Interviewer: The target is the inhibitor of g-type lysozyme from Escherichia coli: AGKNVNVEFRKGHSSAQYSGEIKGYDYDTYTFYAKKGQKVHVSISNEGADTYLFGPGIDDSVDLSRYSPELDSHGQYSLPASGKYELRVLQTRNDARKNKTKKYNVDIQIK

The starting minibinder is: SERRRRAIAEEFRNFLPVMARRFKDPDFTAAIARRYFDAFFRKQGVSDQALITFLHDSFVAHVRRGEDSTAELVAILEGYLRQ

The two are predicted to dock like this:
């Protein structure tokens, strides 16, 4: 099982950075509260790790990785509802099946 | 500009291996991949649908054969951007 982190922003800052490691089917979860209309931007250092958003107003999940069609021209996703969101960091099922380990740094920005 | 064209080509060179990795997941279909190609080119200001369709279809055909098409498709895009 992966770790669970409550995202915290330093006073006057809109972004937070975390390091992690996922193995196999495990995933890391980054939890935050946000309001409808806020913009989320996520970047991750390892292209082999994917970032998916779960939360209110999202039917299943939203791919927040660099090349996702869900992102606007500034690489941001506009939140559809107010509430608690979970950003999950995980790898493909193919890599997970091979029990691969992926180290990453993730930057989470909410404006 | 030449600086802009190089930037687009380099980003595409980074994009293609990421898509190839995604295609190893059976739920990542050709139709889903097309959405990613559309978004990629929209962000770059490239709207030529025939080009996008060709690059997408060629990529899918190569990945299904287990072939790495990155260098070839980047070269095709570079040639297009020079026109």
């Amino acid at each position: 099982a992966g770790k669970n982190v409550n995202v915290e922003f330093r006073k006057g800052h809109s972004s937070a950075q975390y390091s992690g490691e996922i193995k196999g089917y495990d995933y890391d979860t980054y939890t935050f509260y946000a309001k409808k209309g806020q913009k989320v931007h996520v970047s991750i250092s390892n292209e082999g790790a994917d970032t998916y958003l779960f939360g209110p107003g999202i039917d299943d999940s939203v791919d927040l990785s660099r090349y996702s069609p869900e992102l606007d021209s500034h690489g941001q996703y506009s939140l559809p509802a107010s509430g608690k969101y979970e950003l999950r960091v995980l790898q493909t099922r193919n890599d997970a099946r091979k029990n691969k380990t992926k180290k990453y740094n993730v930057d989470i920005q909410i404006k | 500009s030449e600086r802009r064209r190089r930037a687009i080509a380099e980003e595409f060179r980074n994009f293609l291996p990421v898509m190839a990795r995604r295609f190893k997941d059976p739920d990542f279909t050709a139709a889903i991949a097309r959405r990613y190609f559309d978004a990629f080119f929209r962000k770059q200001g490239v709207s030529d649908q025939a080009l996008i369709t060709f690059l997408h279809d060629s990529f899918v055909a190569h990945v299904r054969r287990g072939e790495d098409s990155t260098a070839e498709l980047v070269a095709i895009l570079e040639g297009y951007l020079r026109q």

Designer: All structures and outcomes here are computed predictions, not measurements.

Interviewer: What does Arg35Phe do in the binder's second helix?

Designer: It ranks lower than the starting design. Both side chains rest against target Pro69, but phenylalanine cannot keep arginine's salt bridge to target Glu70, which may explain the drop.

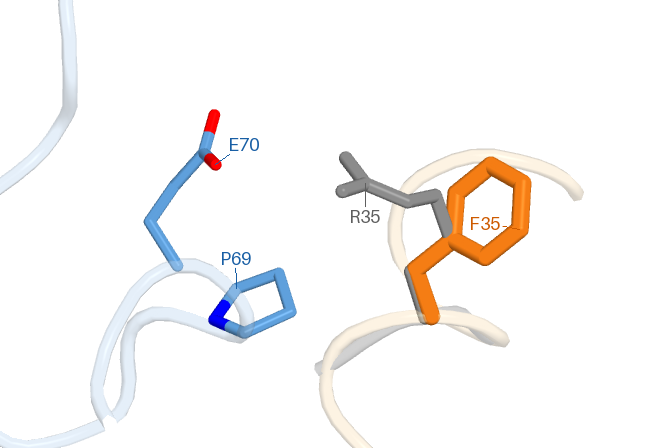
Arg35Phe, with the old side chain gray, the new one orange, and target Pro69 and Glu70 blue. Here and below, any dashes link polar atoms that lie close in one sampled model; the description keeps to bonds found in a majority of the models.

Interviewer: And Phe15Gly, Val18Asn and Lys24Gln in the first helix?

Designer: That variant ranks far worse. Gln24 hydrogen-bonds to target Asn94, and Gly15 makes a backbone hydrogen bond with target Tyr67. However, binder positions 15, 18 and 40 lose their hydrophobic packing around that tyrosine, a likely cost.

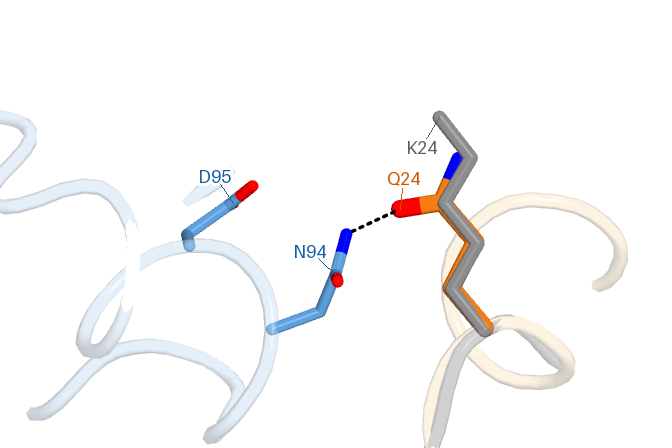
Lys24Gln beside target Asn94 and Asp95.

Interviewer: What about Asp27Trp in a loop, with Ala39Leu and Phe40Tyr in the second helix?

Designer: Together they are expected to hurt greatly. The binder cannot be placed reliably, so its new contacts are unknown. Removing the salt bridge to target Arg93 could matter, as could crowding near target Pro69 and Tyr67.

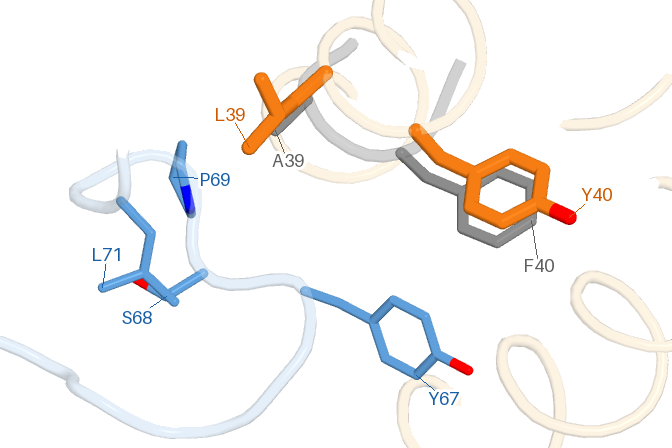
Ala39Leu and Phe40Tyr with target Tyr67, Ser68, Pro69 and Leu71.

Interviewer: How do Val18Ile, Asp48Ser in a loop and Ala75Gly in the fourth helix fare?

Designer: They rank higher, so this variant becomes the parent, the design that further replacements build on and are compared with. The larger Ile18 reaches target Glu47 as well as Tyr67, and binder Asn14 gains a hydrogen bond to that tyrosine. Positions 48 and 75 make no lasting target contact, but their contribution cannot be excluded.

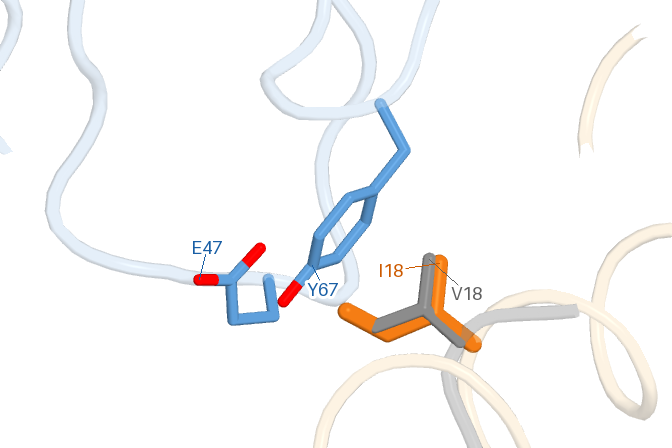
Val18Ile with target Glu47 and Tyr67.

Interviewer: What happens with Arg21Glu, Arg22Met and Lys24Arg in the first helix?

Designer: The variant comes out far behind in the prediction. Salt bridges to target Asp50 and Asp63 disappear, while Glu21 sits near target Asp95 and Arg24 near target Lys98. Exchanging attraction for repulsion plausibly explains it.

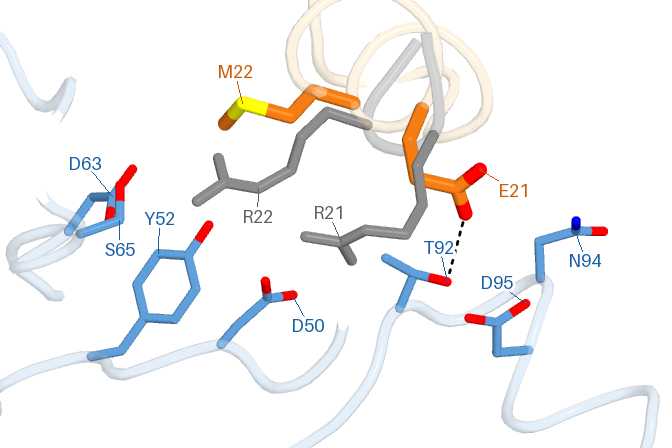
Arg21Glu and Arg22Met among target Asp50, Tyr52, Asp63, Thr92 and Asp95.

Interviewer: And Arg35Trp with Ala39Met?

Designer: That probably ranks worse. Both still lie against target Pro69, but tryptophan touches target Glu70 without pairing with its charge. Added bulk may be a poor substitute for the salt bridge.

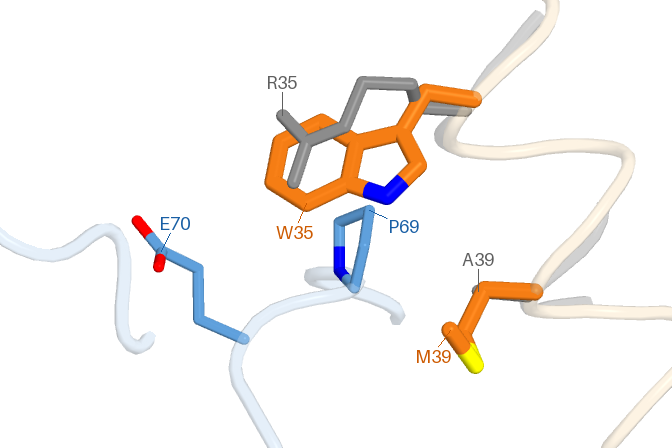
Arg35Trp and Ala39Met beside target Pro69 and Glu70.

Interviewer: What about Glu11Asp and Asn14Thr in the first helix, with Lys43Arg in the second?

Designer: The combination is computed to be unfavorable. Asp11 keeps the salt bridge to target Arg66, and Arg43 hydrogen-bonds to the target backbone at Ser68 and Leu71. But Thr14 loses the hydrogen bond to target Tyr67, and binder Ile18 and Arg21 lose contacts with target Glu47, which may outweigh the gains.

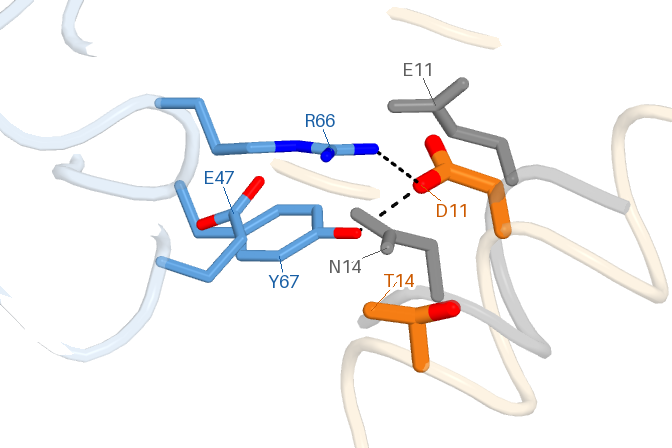
Glu11Asp and Asn14Thr with target Glu47, Arg66 and Tyr67.

Interviewer: And Lys43Arg paired with Asn14Arg?

Designer: This pair comes out ahead in the prediction and joins the parent. Arg43 makes the same backbone bonds, while Arg14 trades the hydrogen bond to target Tyr67 for a salt bridge to target Glu47, despite the nearby positive charge of target Arg66. Since Arg43 also appears in the previous variant, it does not guarantee a gain.

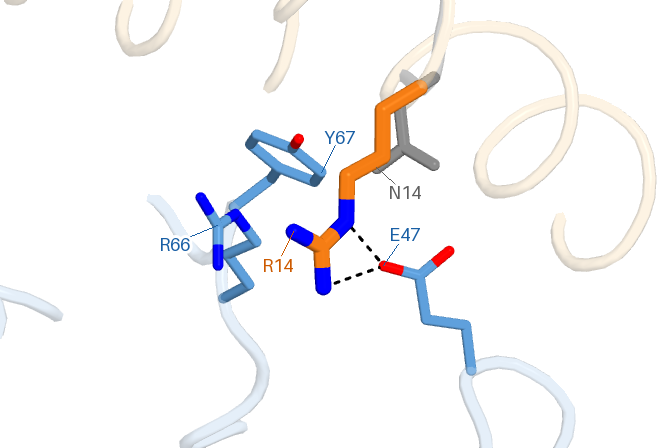
Asn14Arg with target Glu47, Arg66 and Tyr67.

Interviewer: What does Ile18Phe do alone?

Designer: It ranks better and is carried forward. Phe18 keeps contact with target Tyr67 and lies against target Ser65 instead of Glu47. The broad aromatic ring may fit this surface more fully, even though binder Arg14 loses some packing.

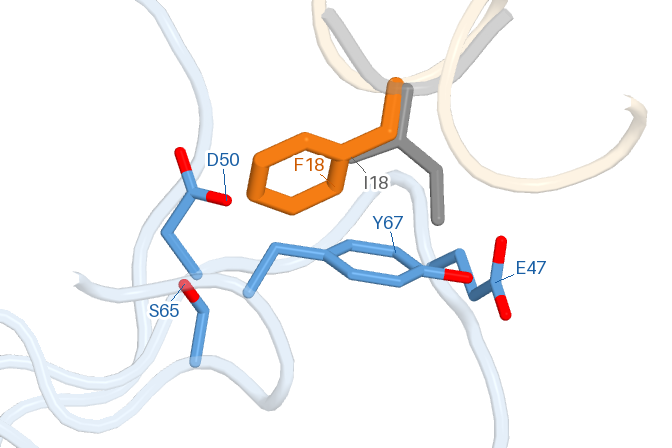
Ile18Phe among target Glu47, Asp50, Ser65 and Tyr67.

Interviewer: How about Glu11Asp with Phe18Ile?

Designer: They are expected to hurt. Asp11 still engages target Arg66 and Tyr67, while Ile18 shifts back from target Ser65 to Glu47, and binder Arg22 loses a hydrogen bond to target Tyr52. Given the previous result, I suspect the missing ring.

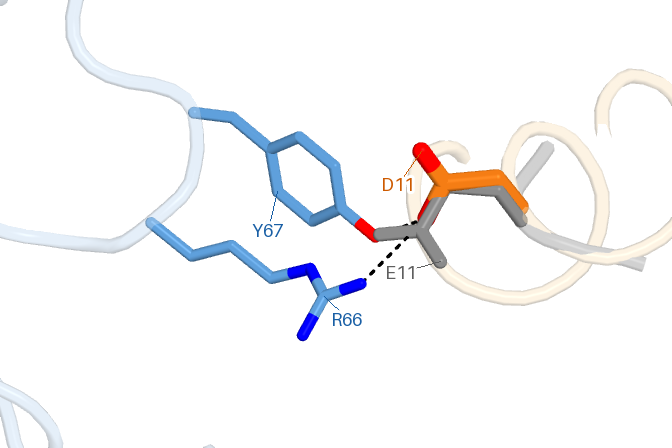
Glu11Asp beside target Arg66 and Tyr67.

Interviewer: And Glu11Met?

Designer: It ranks about the same, and the parent stays. Methionine gives up the salt bridge to target Arg66 and the hydrogen bond to target Tyr67, which it only grazes. Those polar contacts apparently add little overall, perhaps because water competes for them.

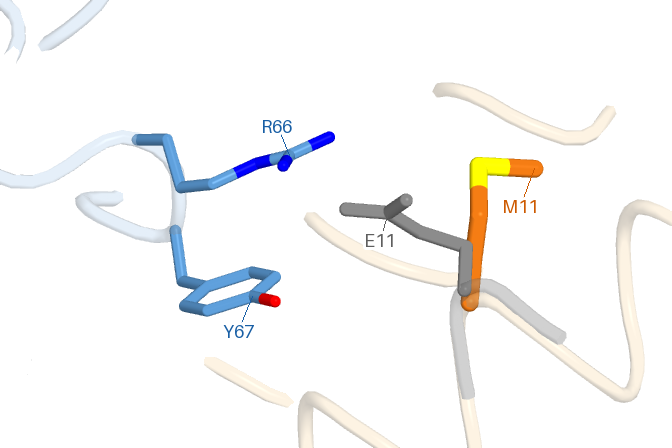
Glu11Met beside target Arg66 and Tyr67.

Interviewer: What comes of Arg21Thr with Asp27Tyr?

Designer: The variant ranks lower. Thr21 still touches target Thr92 but no longer reaches target Glu47 or Gly48, and Tyr27 cannot form the salt bridge to target Arg93. Binder Arg22 also shifts away from target Asp63. Lost reach and lost charge pairing could both contribute.

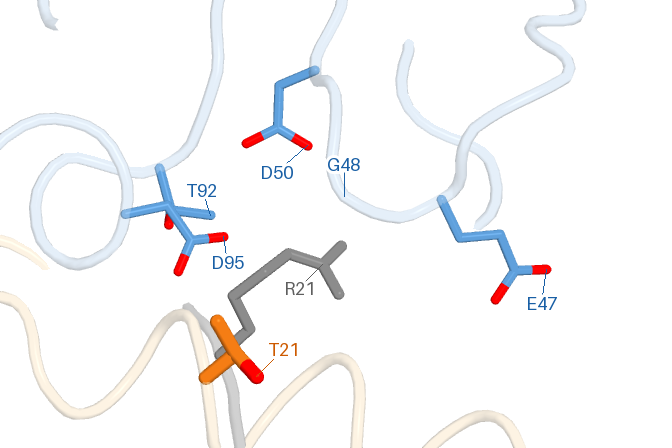
Arg21Thr with target Glu47, Gly48, Asp50 and Thr92.

Interviewer: And Phe18Ile with Tyr36Thr in the second helix?

Designer: They are computed to be strongly unfavorable. Tyr36 hydrogen-bonds to target Asp63 and spans target Tyr67, Ser68 and Pro69, whereas the short threonine reaches only Tyr67. Binder Asp25 also loses its salt bridge to target Arg93. The drop is larger than reverting position 18 alone would suggest, which implicates Tyr36.

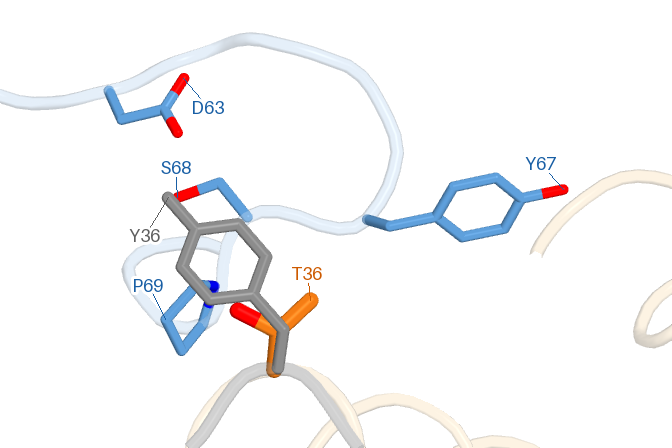
Tyr36Thr with target Asp63, Tyr67, Ser68 and Pro69.

Interviewer: What about Glu11Asp by itself?

Designer: The ranking is essentially unchanged, so the parent keeps Glu11. The shorter acid preserves the salt bridge to target Arg66 and the hydrogen bond to target Tyr67. This supports Phe18Ile as the costly replacement in their earlier pairing.

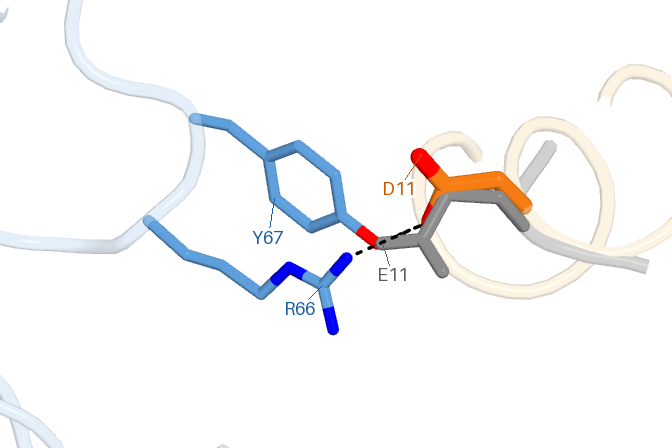
Glu11Asp with target Arg66 and Tyr67.

Interviewer: And Arg43Lys and Gln44Met in the second helix, with Leu51Ile in the third?

Designer: They come out level with the parent and are not kept. Lys43 loses the backbone bonds to target Ser68 and Leu71 and merely brushes target Arg66, while positions 44 and 51 have no persistent target contact. Those bonds may matter little, unless the other replacements compensate.

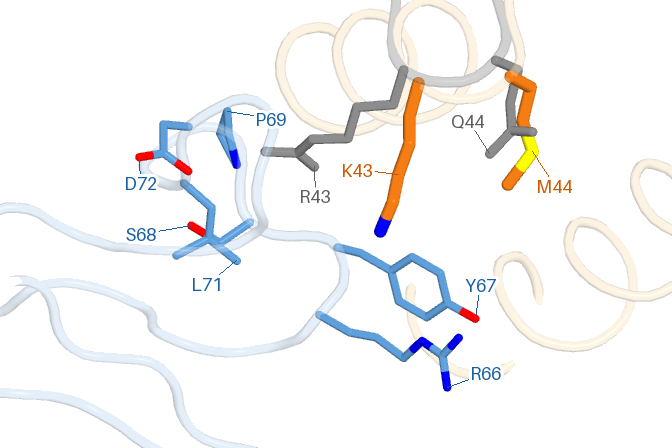
Arg43Lys and Gln44Met with target Arg66, Ser68 and Leu71.

Interviewer: Which design ranks highest overall?

Designer: The one carrying Asn14Arg, Val18Phe by way of isoleucine, Lys43Arg, Asp48Ser and Ala75Gly. It ranks far better than the start, with a confidently predicted interface: SERRRRAIAEEFRRFLPFMARRFKDPDFTAAIARRYFDAFFRRQGVSSQALITFLHDSFVAHVRRGEDSTAELVGILEGYLRQ

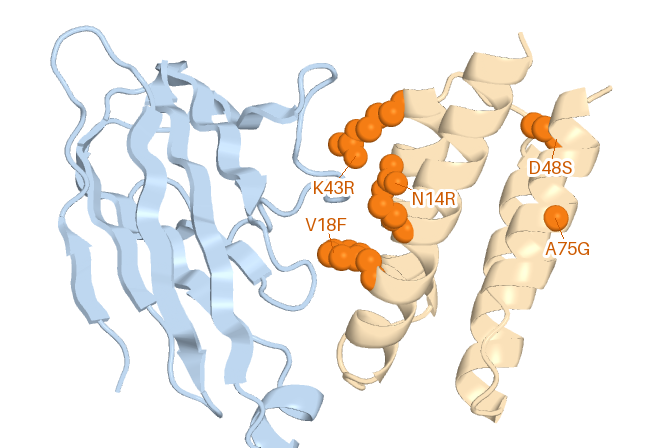
The final complex, with the target pale blue, the binder pale orange and side chains that differ from the start as orange spheres.

Interviewer: So what does this target want from a binder?

Designer: The predictions favor aromatic side chains around target Tyr67, supplied by binder Phe15, Phe18, Tyr36 and Phe40. The evidence is clearest for Phe18, and also points to Tyr36, whose hydroxyl can bond to target Asp63.

They also favor complementary charges: binder Arg21 and Arg22 facing the target's acidic Glu47, Asp50 and Asp63, and binder Asp25 and Asp27 facing target Arg93, although these positions change only in groups. At binder position 35, arginine is preferred to phenylalanine and probably tryptophan, even though its salt bridge is absent from the final model. Binder Arg14 and Arg43 are favorable as a pair, while position 11 tolerates aspartate or methionine.

The predictions argue against stripping hydrophobic cover from target Tyr67, removing the arginines that face the acidic patch, and replacing the charged residues at binder positions 27 and 35 with bulky rings.